Student: I'm looking at a patch on the target made of a helix and the loops around it, with one strand at the edge. The target is an HPr family phosphocarrier protein from Paenibacillaceae, and a three-helix minibinder covers the patch.

Target sequence: MATKKIVIRLSEDKTIAELGKILTGFNSEVMIKKNEGVHYKEANLKSILGLINLRLNNGDGVTIEGVGEEAEEAVEVVATFLGGTR

Starting binder: EEEEEEEEEEEEEEEEELKELARDVKRFLKEVKKMPIDEQIMLLRWLIEDIKEELKRLSPGSPRAKKAYKSFLKYVKRELKEAEKKFRKEQ

The two are predicted to dock like this:
């Protein structure tokens, strides 16, 4: 199991569609968890529809969790994509 | 009487959420159209399967959500057919 907390920082060339493409390379289950005030939103990234529905915006704090064979790599790739290198 | 007011409020919230989802799906599809055709096909097939799964999970008491997801499914299937046609022509 791997977990990482980040703040969303997407550049203009990084889209949800590109993230979806990247995720097809992993067998791991990756979850993104996001607070919306009193409500809690989460999506399993095996579901592209779930990812679309999260409506991730720059400045949002999220927790990325992964389980499975490639969990640490998958979480790192997703976290780097969504939070970016500085 | 109070139940009717709560039900109307929930329907308005659901309607707004479904409108936002429709907008997000359209934005996603615009992003996909910029990608190589083989990647478009892969992502469109994935989205179709996800919509089908969600339709299976919706209860009979969710007619607006079912209608919206059926509409998404029809739209994305049309986009997939167009992408598959282009891919075959390029072979």
């Amino acid at each position: 199991m791997a977990t990482k907390k980040i703040v969303i920082r997407l550049s203009e060339d990084k889209t949800i569609a590109e993230l979806g493409k990247i995720l097809t390379g992993f067998n791991s289950e990756v979850m993104i968890k996001k607070n919306e005030g009193v409500h809690y939103k989460e999506a399993n990234l095996k579901s592209i529809l779930g990812l679309i529905n999260l409506r991730l915006n720059n400045g949002d704090g999220v927790t990325i969790e992964g389980v499975g064979e490639e969990a640490e790599e998958a979480v790192e790739v997703v976290a780097t994509f969504l939070g970016g290198t500085r | 009487e109070e139940e009717e007011e709560e039900e109307e409020e929930e329907e308005e919230e659901e309607e707004e959420e479904l409108k936002e989802l429709a907008r997000d799906v359209k934005r996603f599809l615009k992003e996909v159209k910029k990608m190589p055709i083989d990647e478009q096909i892969m992502l469109l097939r994935w989205l179709i399967e996800d919509i089908k799964e969600e339709l299976k999970r919706l209860s009979p008491g969710s007619p607006r959500a079912k209608k919206a997801y059926k509409s998404f499914l029809k739209y994305v299937k049309r986009e997939l057919k167009e992408a598959e046609k282009k891919f075959r022509k390029e072979q």

Which parts of that surface matter here?

Tutor: On the target, Ala17, Gly20, Lys21 and Thr24 line one side of the helix, Lys46 to Leu49 form a loop beside it, and Ile52, Asn53 and Arg55 lie further along. Binder helices 1 and 2 do the covering. Keep in mind that nothing here is measured: the structures are modelled, and each edit's effect on binding is judged from those models and how their interfaces rate.

Student: The first round joins E31V + L43Y + W46Y. In the binder, Glu31 on helix 1 touches target Thr15 and hydrogen-bonds to the backbone of Ala17. On helix 2, Leu43 sits against target Ala17 and Gly20, while Trp46 covers Gly20, Thr24 and Lys46 to Ile48 and hydrogen-bonds to the backbone of Lys46. Any binding benefit?

Tutor: None. It's a large predicted liability, so the working design stays as it was. The model finds no trustworthy placement for the variant, which leaves no new contacts to read. Three contact residues change at once, so the blame can't be assigned.

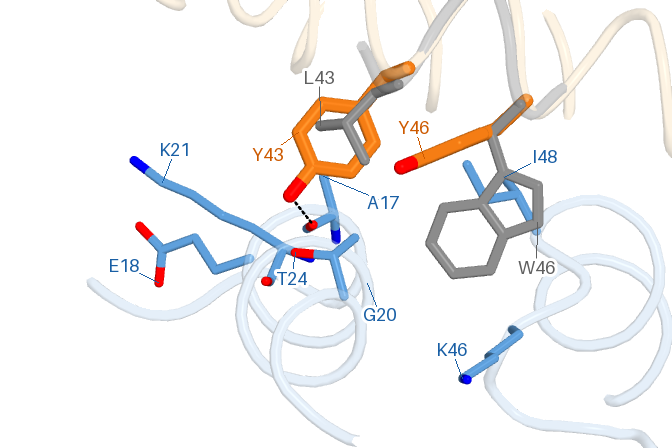
Binder edits L43Y and W46Y, with the old side chains in gray, the new ones in orange and target residues including Ala17, Gly20, Thr24 and Lys46 in blue. Throughout, dashed lines are the polar contacts of just the one model drawn; the text follows the consensus of the predictions, so the two can differ.

Student: Next is R23K. Binder Arg23, on helix 1, sits near target Arg55, positive beside positive. Any binding penalty?

Tutor: None, and no bonus either, by prediction. Lys23 has no steady contact with the target. The edit keeps the positive charge at a spot that gave little to begin with, which probably explains the tie. It isn't carried forward.

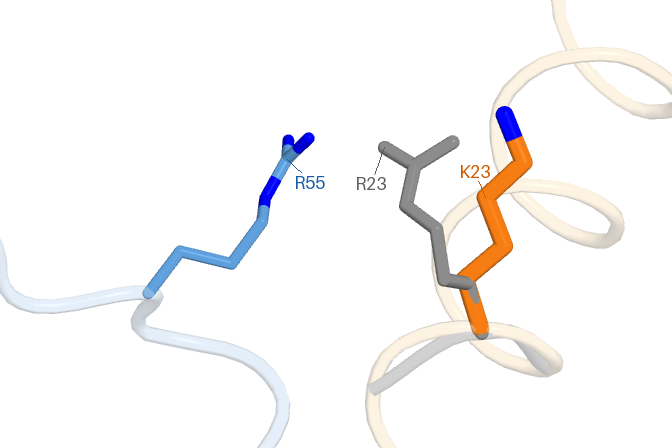
Binder edit R23K near target Arg55.

Student: Now E31Q alone. Glu31 still touches target Thr15 and hydrogen-bonds to Ala17's backbone. Would you classify the effect on binding as increased, decreased or unchanged?

Tutor: Unchanged, as far as the models can tell, and the working design keeps Glu31. Gln31 makes the same contacts. It is about the same size and still polar, so the negative charge itself probably matters little here.

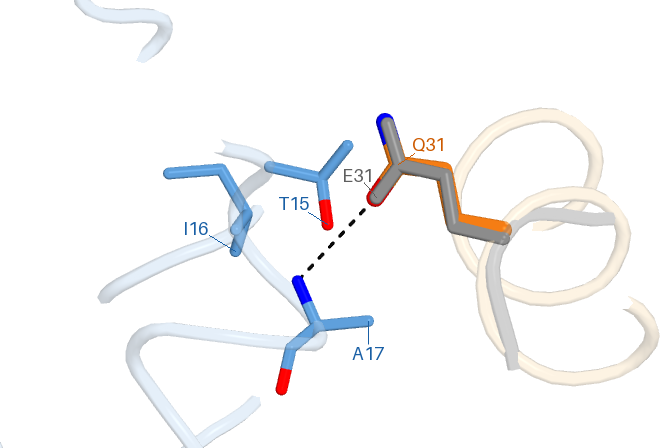
Binder edit E31Q beside target Thr15, Ile16 and Ala17.

Student: Then E20L, on helix 1. Binder Glu20 lies against target Arg55 and forms a salt bridge with it. Does the edit leave the binder better or worse than the working design?

Tutor: Better, the predictions say, and E20L joins the working design. Leu20 loses the salt bridge but still packs against Arg55. Binder Glu17 now forms a salt bridge with that arginine, and binder Leu47 reaches target Ile52. A likely reading is that Arg55 keeps a charged partner while gaining a greasy neighbor.

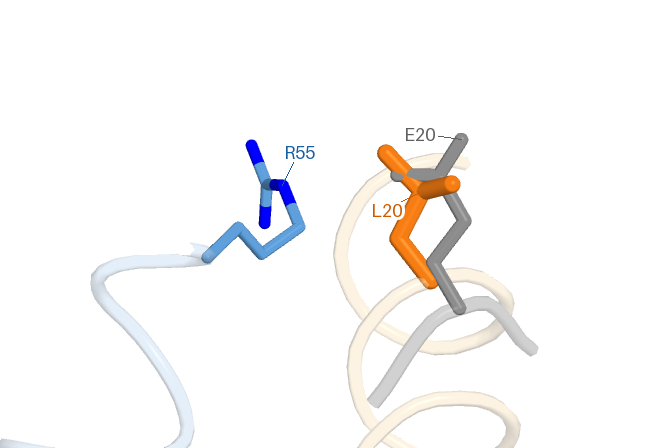
Binder edit E20L at target Arg55.

Student: Back to position 31 with E31W. In the new working design, Glu31 touches target Thr15 and hydrogen-bonds to the backbone of both Ile16 and Ala17. Does the variant retain, exceed or fall short of the working design's binding?

Tutor: It falls far short in the predictions, and it is dropped. No reliable pose comes out, so there are no new contacts to compare. Tryptophan is much bulkier than glutamate and lacks its carboxylate, so it probably can't fill the same role. Gln31, similar in size to glutamate and polar, did no harm.

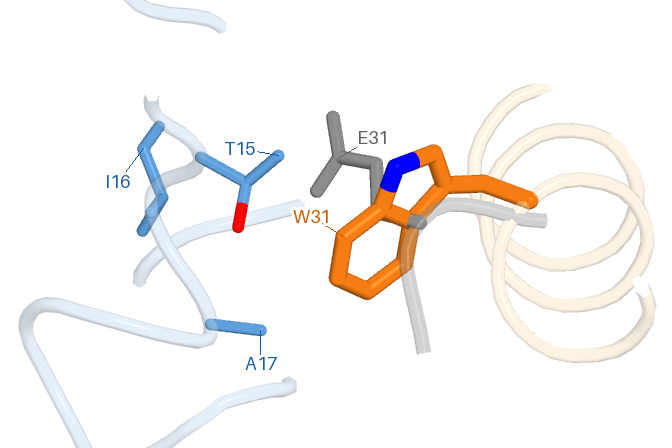
Binder edit E31W beside target Thr15, Ile16 and Ala17.

Student: Suppose someone swapped in W46K. Binder Trp46 covers target Gly20, Thr24, Lys46 and Ile48, with a hydrogen bond to Lys46's backbone. Would that be an upgrade?

Tutor: No, more of a wash, by prediction, so Trp46 stays. Lys46 of the binder keeps the hydrogen bond and the Ile48 contact but gives up Gly20 and Thr24. Nearby, binder Glu54 and Tyr69 pick up target Leu49, while binder Asp50 loses its hydrogen bond to target Ser47. The gains and losses may roughly cancel.

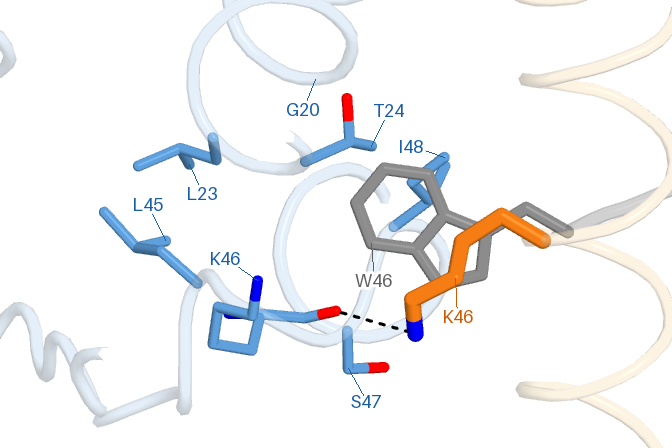
Binder edit W46K near target Gly20, Thr24, Lys46 and Ile48.

Student: The next round is D24A + E39T + R78K. Binder Asp24, on helix 1, packs against target Arg55. Binder Glu39, on helix 2, has a salt bridge with target Lys21 but sits close to target Glu18, which is also negative. Arg78, on helix 3, has no steady contact. Any binding benefit?

Tutor: Yes, a predicted benefit, and all three edits are carried forward. Ala24 still packs against Arg55 and Thr39 still packs against Lys21, though that salt bridge is gone. Lys78 remains out of contact. Removing the Glu39–Glu18 repulsion may help, but the edits came together, so none can claim the gain.

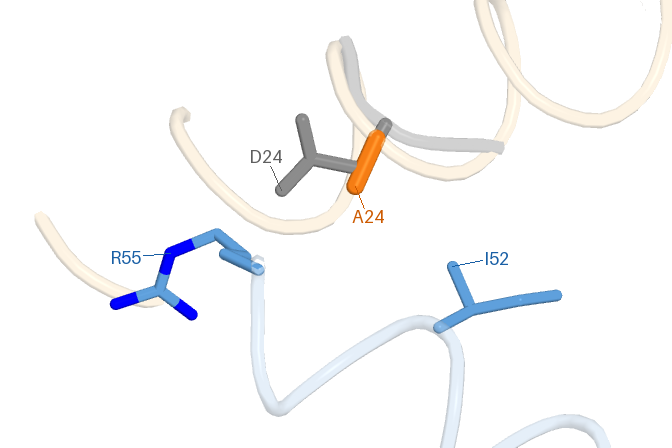
Binder edit D24A near target Ile52 and Arg55.

Student: L43D comes next. Binder Leu43 nestles against target Ala17 and Gly20. Any penalty?

Tutor: Yes, a large one, by prediction, and the edit is rejected. Asp43 gains a hydrogen bond to target Thr15 and still touches Ala17, but it loses Gly20. Binder Glu31 also loses its contacts with Thr15 and the backbone of Ile16 and Ala17. A charged side chain is probably a poor substitute for a greasy one at this snug spot.

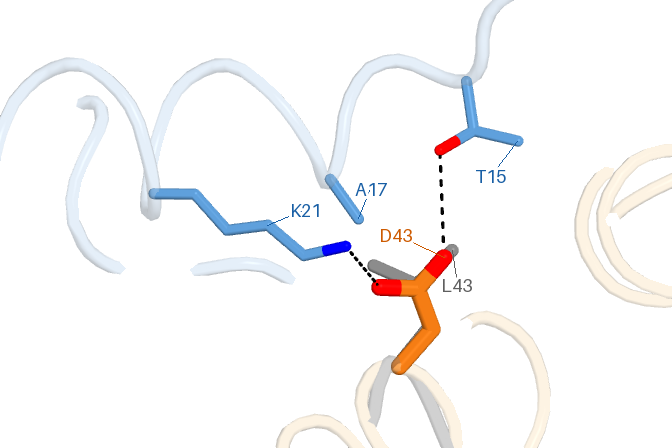
Binder edit L43D near target Thr15, Ala17 and Lys21, with the old binder laid onto the new pose.

Student: Another combination: E1S + W46K + F72H. Glu1, at the binder's start, and Phe72, on helix 3, have no steady target contact. Trp46 covers target Gly20, Thr24 and Lys46 to Ile48. How would you classify the effect: increased, decreased or unchanged?

Tutor: Unchanged, the predictions suggest, so the working design stands. Ser1 and His72 touch nothing on the target. The new lysine again keeps its hydrogen bond to the backbone of target Lys46 and its packing on Ile48. As before, losses nearby come with new contacts to target Leu49, now from binder Ile51 and Glu54, which may balance things out.

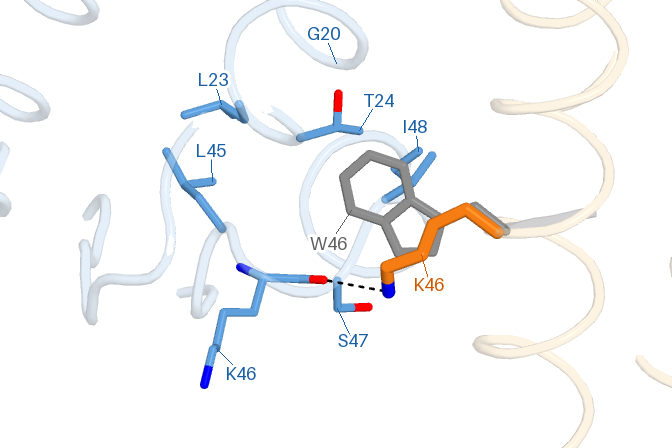
Binder edit W46K near target Gly20, Thr24, Lys46 and Ile48, in the combination with E1S and F72H.

Student: What about L21R + A24M + E31F, all on helix 1? Leu21 packs against target Asn53, Ala24 against Arg55, and Glu31 holds Thr15 and the backbone of Ile16 and Ala17. Better or worse than the working design?

Tutor: Much worse, by prediction, so nothing is kept. The model gives no dependable pose. Phe31 is large and aromatic like the failed Trp31, so it is a natural suspect, but this round can't separate it from the other two.

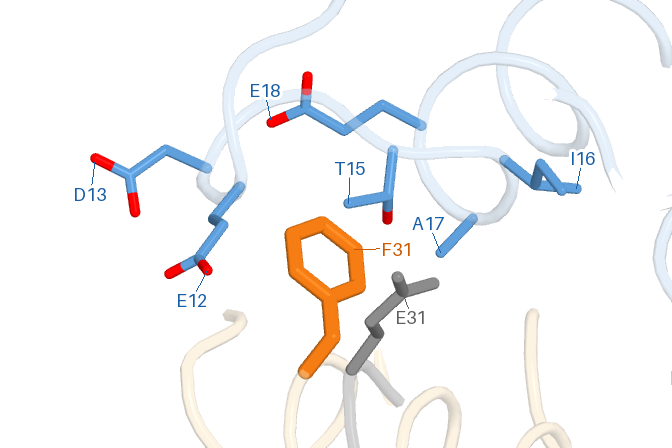
Binder edit E31F near target Thr15, Ile16, Ala17 and Glu18.

Student: Now D50L, on helix 2. Binder Asp50 hydrogen-bonds to target Ser47 and to the backbone of Ile48 and Leu49. Does the variant retain, exceed or fall short of the working design's binding?

Tutor: It falls far short, according to the models, and Asp50 stays. No confident placement emerges. Leucine is about as large as aspartate, but its side chain can't hydrogen-bond, so losing those bonds to the loop is the likely cause.

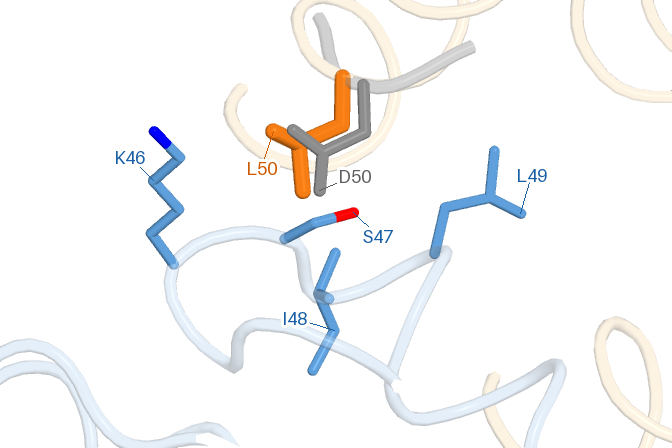
Binder edit D50L at target Ser47, Ile48 and Leu49, with the variant laid onto the earlier design's pose.

Student: Suppose someone swapped in L20Q + A24D + W46K. Leu20 and Ala24 both pack against target Arg55, and Trp46 has its usual contacts. An upgrade?

Tutor: No, a steep predicted downgrade, and it goes no further. Gln20 still packs against Arg55, Asp24 forms a salt bridge with it, and the new lysine behaves as before. Binder Glu17, though, loses its salt bridge with target Lys41. W46K looked neutral earlier, so suspicion falls on L20Q, A24D or the pair, with no way to say which.

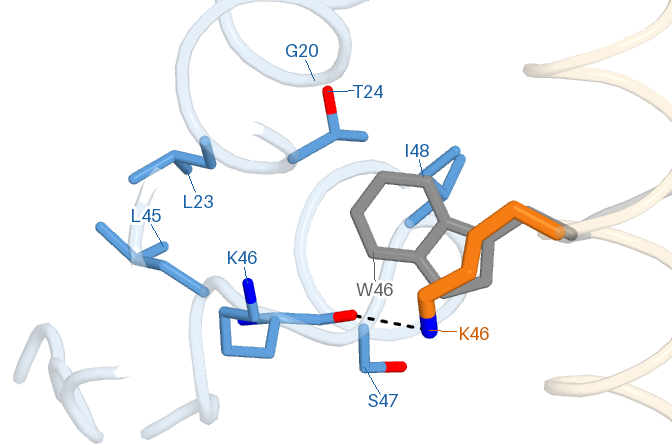
Binder edit W46K near target Gly20, Thr24, Lys46 and Ile48, in the combination with L20Q and A24D.

Student: E17D + L20P + A24F stays on helix 1. Glu17 has salt bridges with target Lys41 and Arg55, and Leu20 and Ala24 pack against Arg55. Any binding benefit?

Tutor: None. It's a severe liability in the predictions, and the working design is untouched. No believable pose remains. Proline tends to break helices, so L20P may well contribute, but its share can't be isolated.

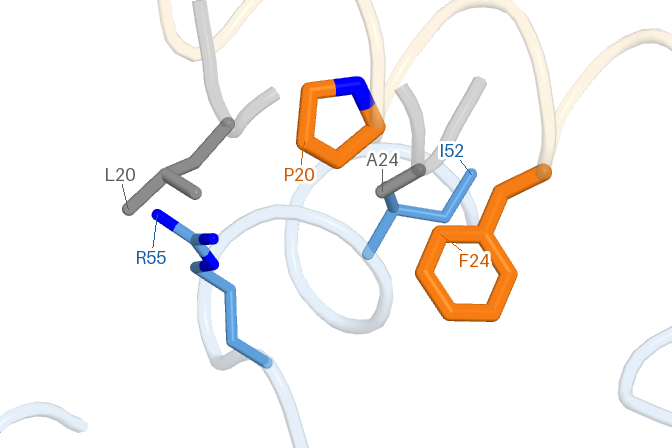
Binder edits L20P and A24F near target Ile52 and Arg55.

Student: K89A is far from all that. Lys89, on helix 3, has no steady target contact. Any penalty?

Tutor: None, and no bonus either, by prediction. Ala89 touches nothing on the target, which fits the tie. Lys89 is kept.

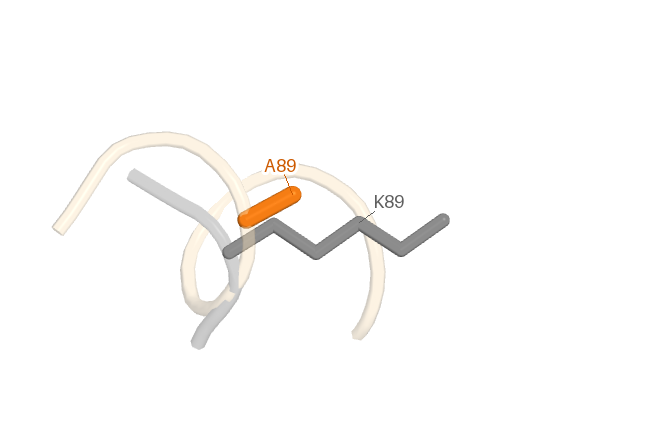
Binder edit K89A, with no target residue close enough to be drawn.

Student: And V25I? Binder Val25, on helix 1, only grazes target Ile52. Increased, decreased or unchanged?

Tutor: Unchanged in the models, so valine remains. Ile25 makes slight contact with target Leu49 as well as Ile52. One extra carbon at the margin of the interface probably adds too little to notice.

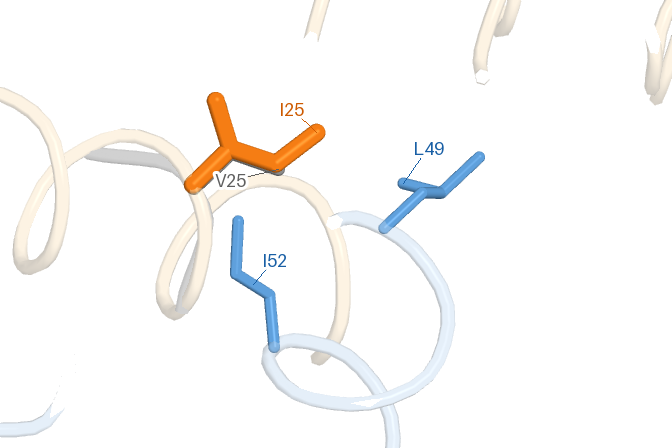
Binder edit V25I near target Leu49 and Ile52.

Student: Then E13D + L20V + L43M. Glu13 has no steady contact, Leu20 packs against target Arg55, and Leu43 against Ala17 and Gly20. Better or worse than the working design?

Tutor: Much worse, the predictions say, and it is set aside. Val20 still packs against Arg55, and Met43 keeps its old contacts and adds Lys21. Elsewhere, binder Phe28 loses Ile16, Met35 loses Lys21 and Trp46 loses Ser47. Those losses don't clearly explain so large a drop, and the edits can't be told apart.

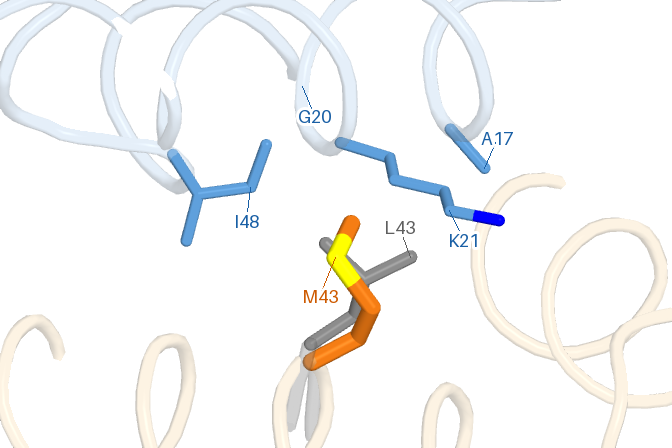
Binder edit L43M near target Ala17, Gly20, Lys21 and Ile48.

Student: A24R, alone this time. Ala24 packs against target Arg55. Does it retain, exceed or fall short of the working design's binding?

Tutor: It falls far short, by prediction, and Ala24 stays. Arg24 touches Ile52 and Arg55, but that puts two positive charges close together. Binder Glu17 loses its salt bridges with Lys41 and Arg55, and Leu20 loses Arg55. Charge repulsion is the likely reason.

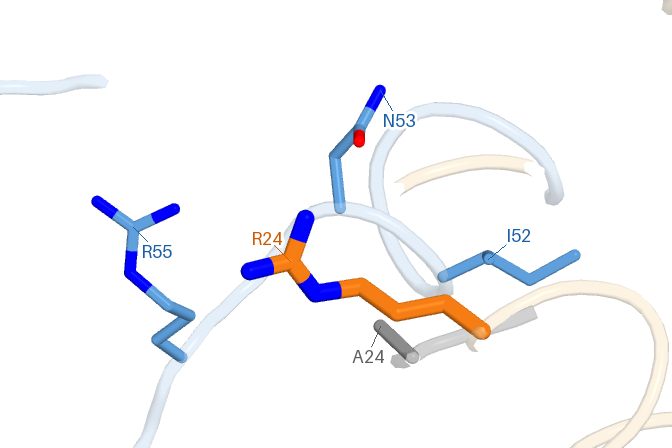
Binder edit A24R near target Ile52, Asn53 and Arg55.

Student: So which design comes out on top?

Tutor: The one carrying E20L + D24A + E39T + R78K, predicted to be far better than the start, with a confident modelled interface. Whether it binds in reality is unknown.

Best design: EEEEEEEEEEEEEEEEELKLLARAVKRFLKEVKKMPIDTQIMLLRWLIEDIKEELKRLSPGSPRAKKAYKSFLKYVKKELKEAEKKFRKEQ

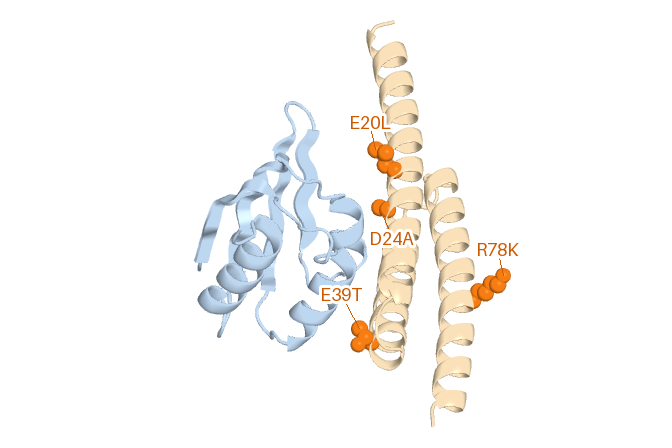
The whole final complex, with the target in pale blue, the binder in pale orange and the side chains that differ from the start as orange spheres.

Student: What does this target want from a binder, then?

Tutor: The predictions favor a greasy helix 1 face with one well-placed acid. Near target Arg55, they favor leucine at 20, a small alanine at 24 and glutamate at 17 to pair with Arg55 and Lys41. Arginine at 24 is clearly disfavored; the other changes at 20 and 24 failed only in company, so they stay in doubt. Phe28 packs against Ile16, Ala17, Ile48 and Ile52, though no edit tests it.

Position 31 wants a polar side chain of about glutamate's size, and glutamine serves equally well. Tryptophan is to be avoided, and phenylalanine is suspect.

On helix 2, position 43 wants a greasy side chain, leucine so far, and not aspartate. Position 50 needs aspartate's hydrogen bonds to the Ser47–Leu49 loop, which leucine can't supply. Position 46 is more forgiving: tryptophan or lysine will do, since both hydrogen-bond to the backbone of target Lys46. Threonine at 39 is acceptable, though its own effect is unproven.

Edits away from the contact surface, such as K89A, change little, so effort is better spent on the residues that touch the target.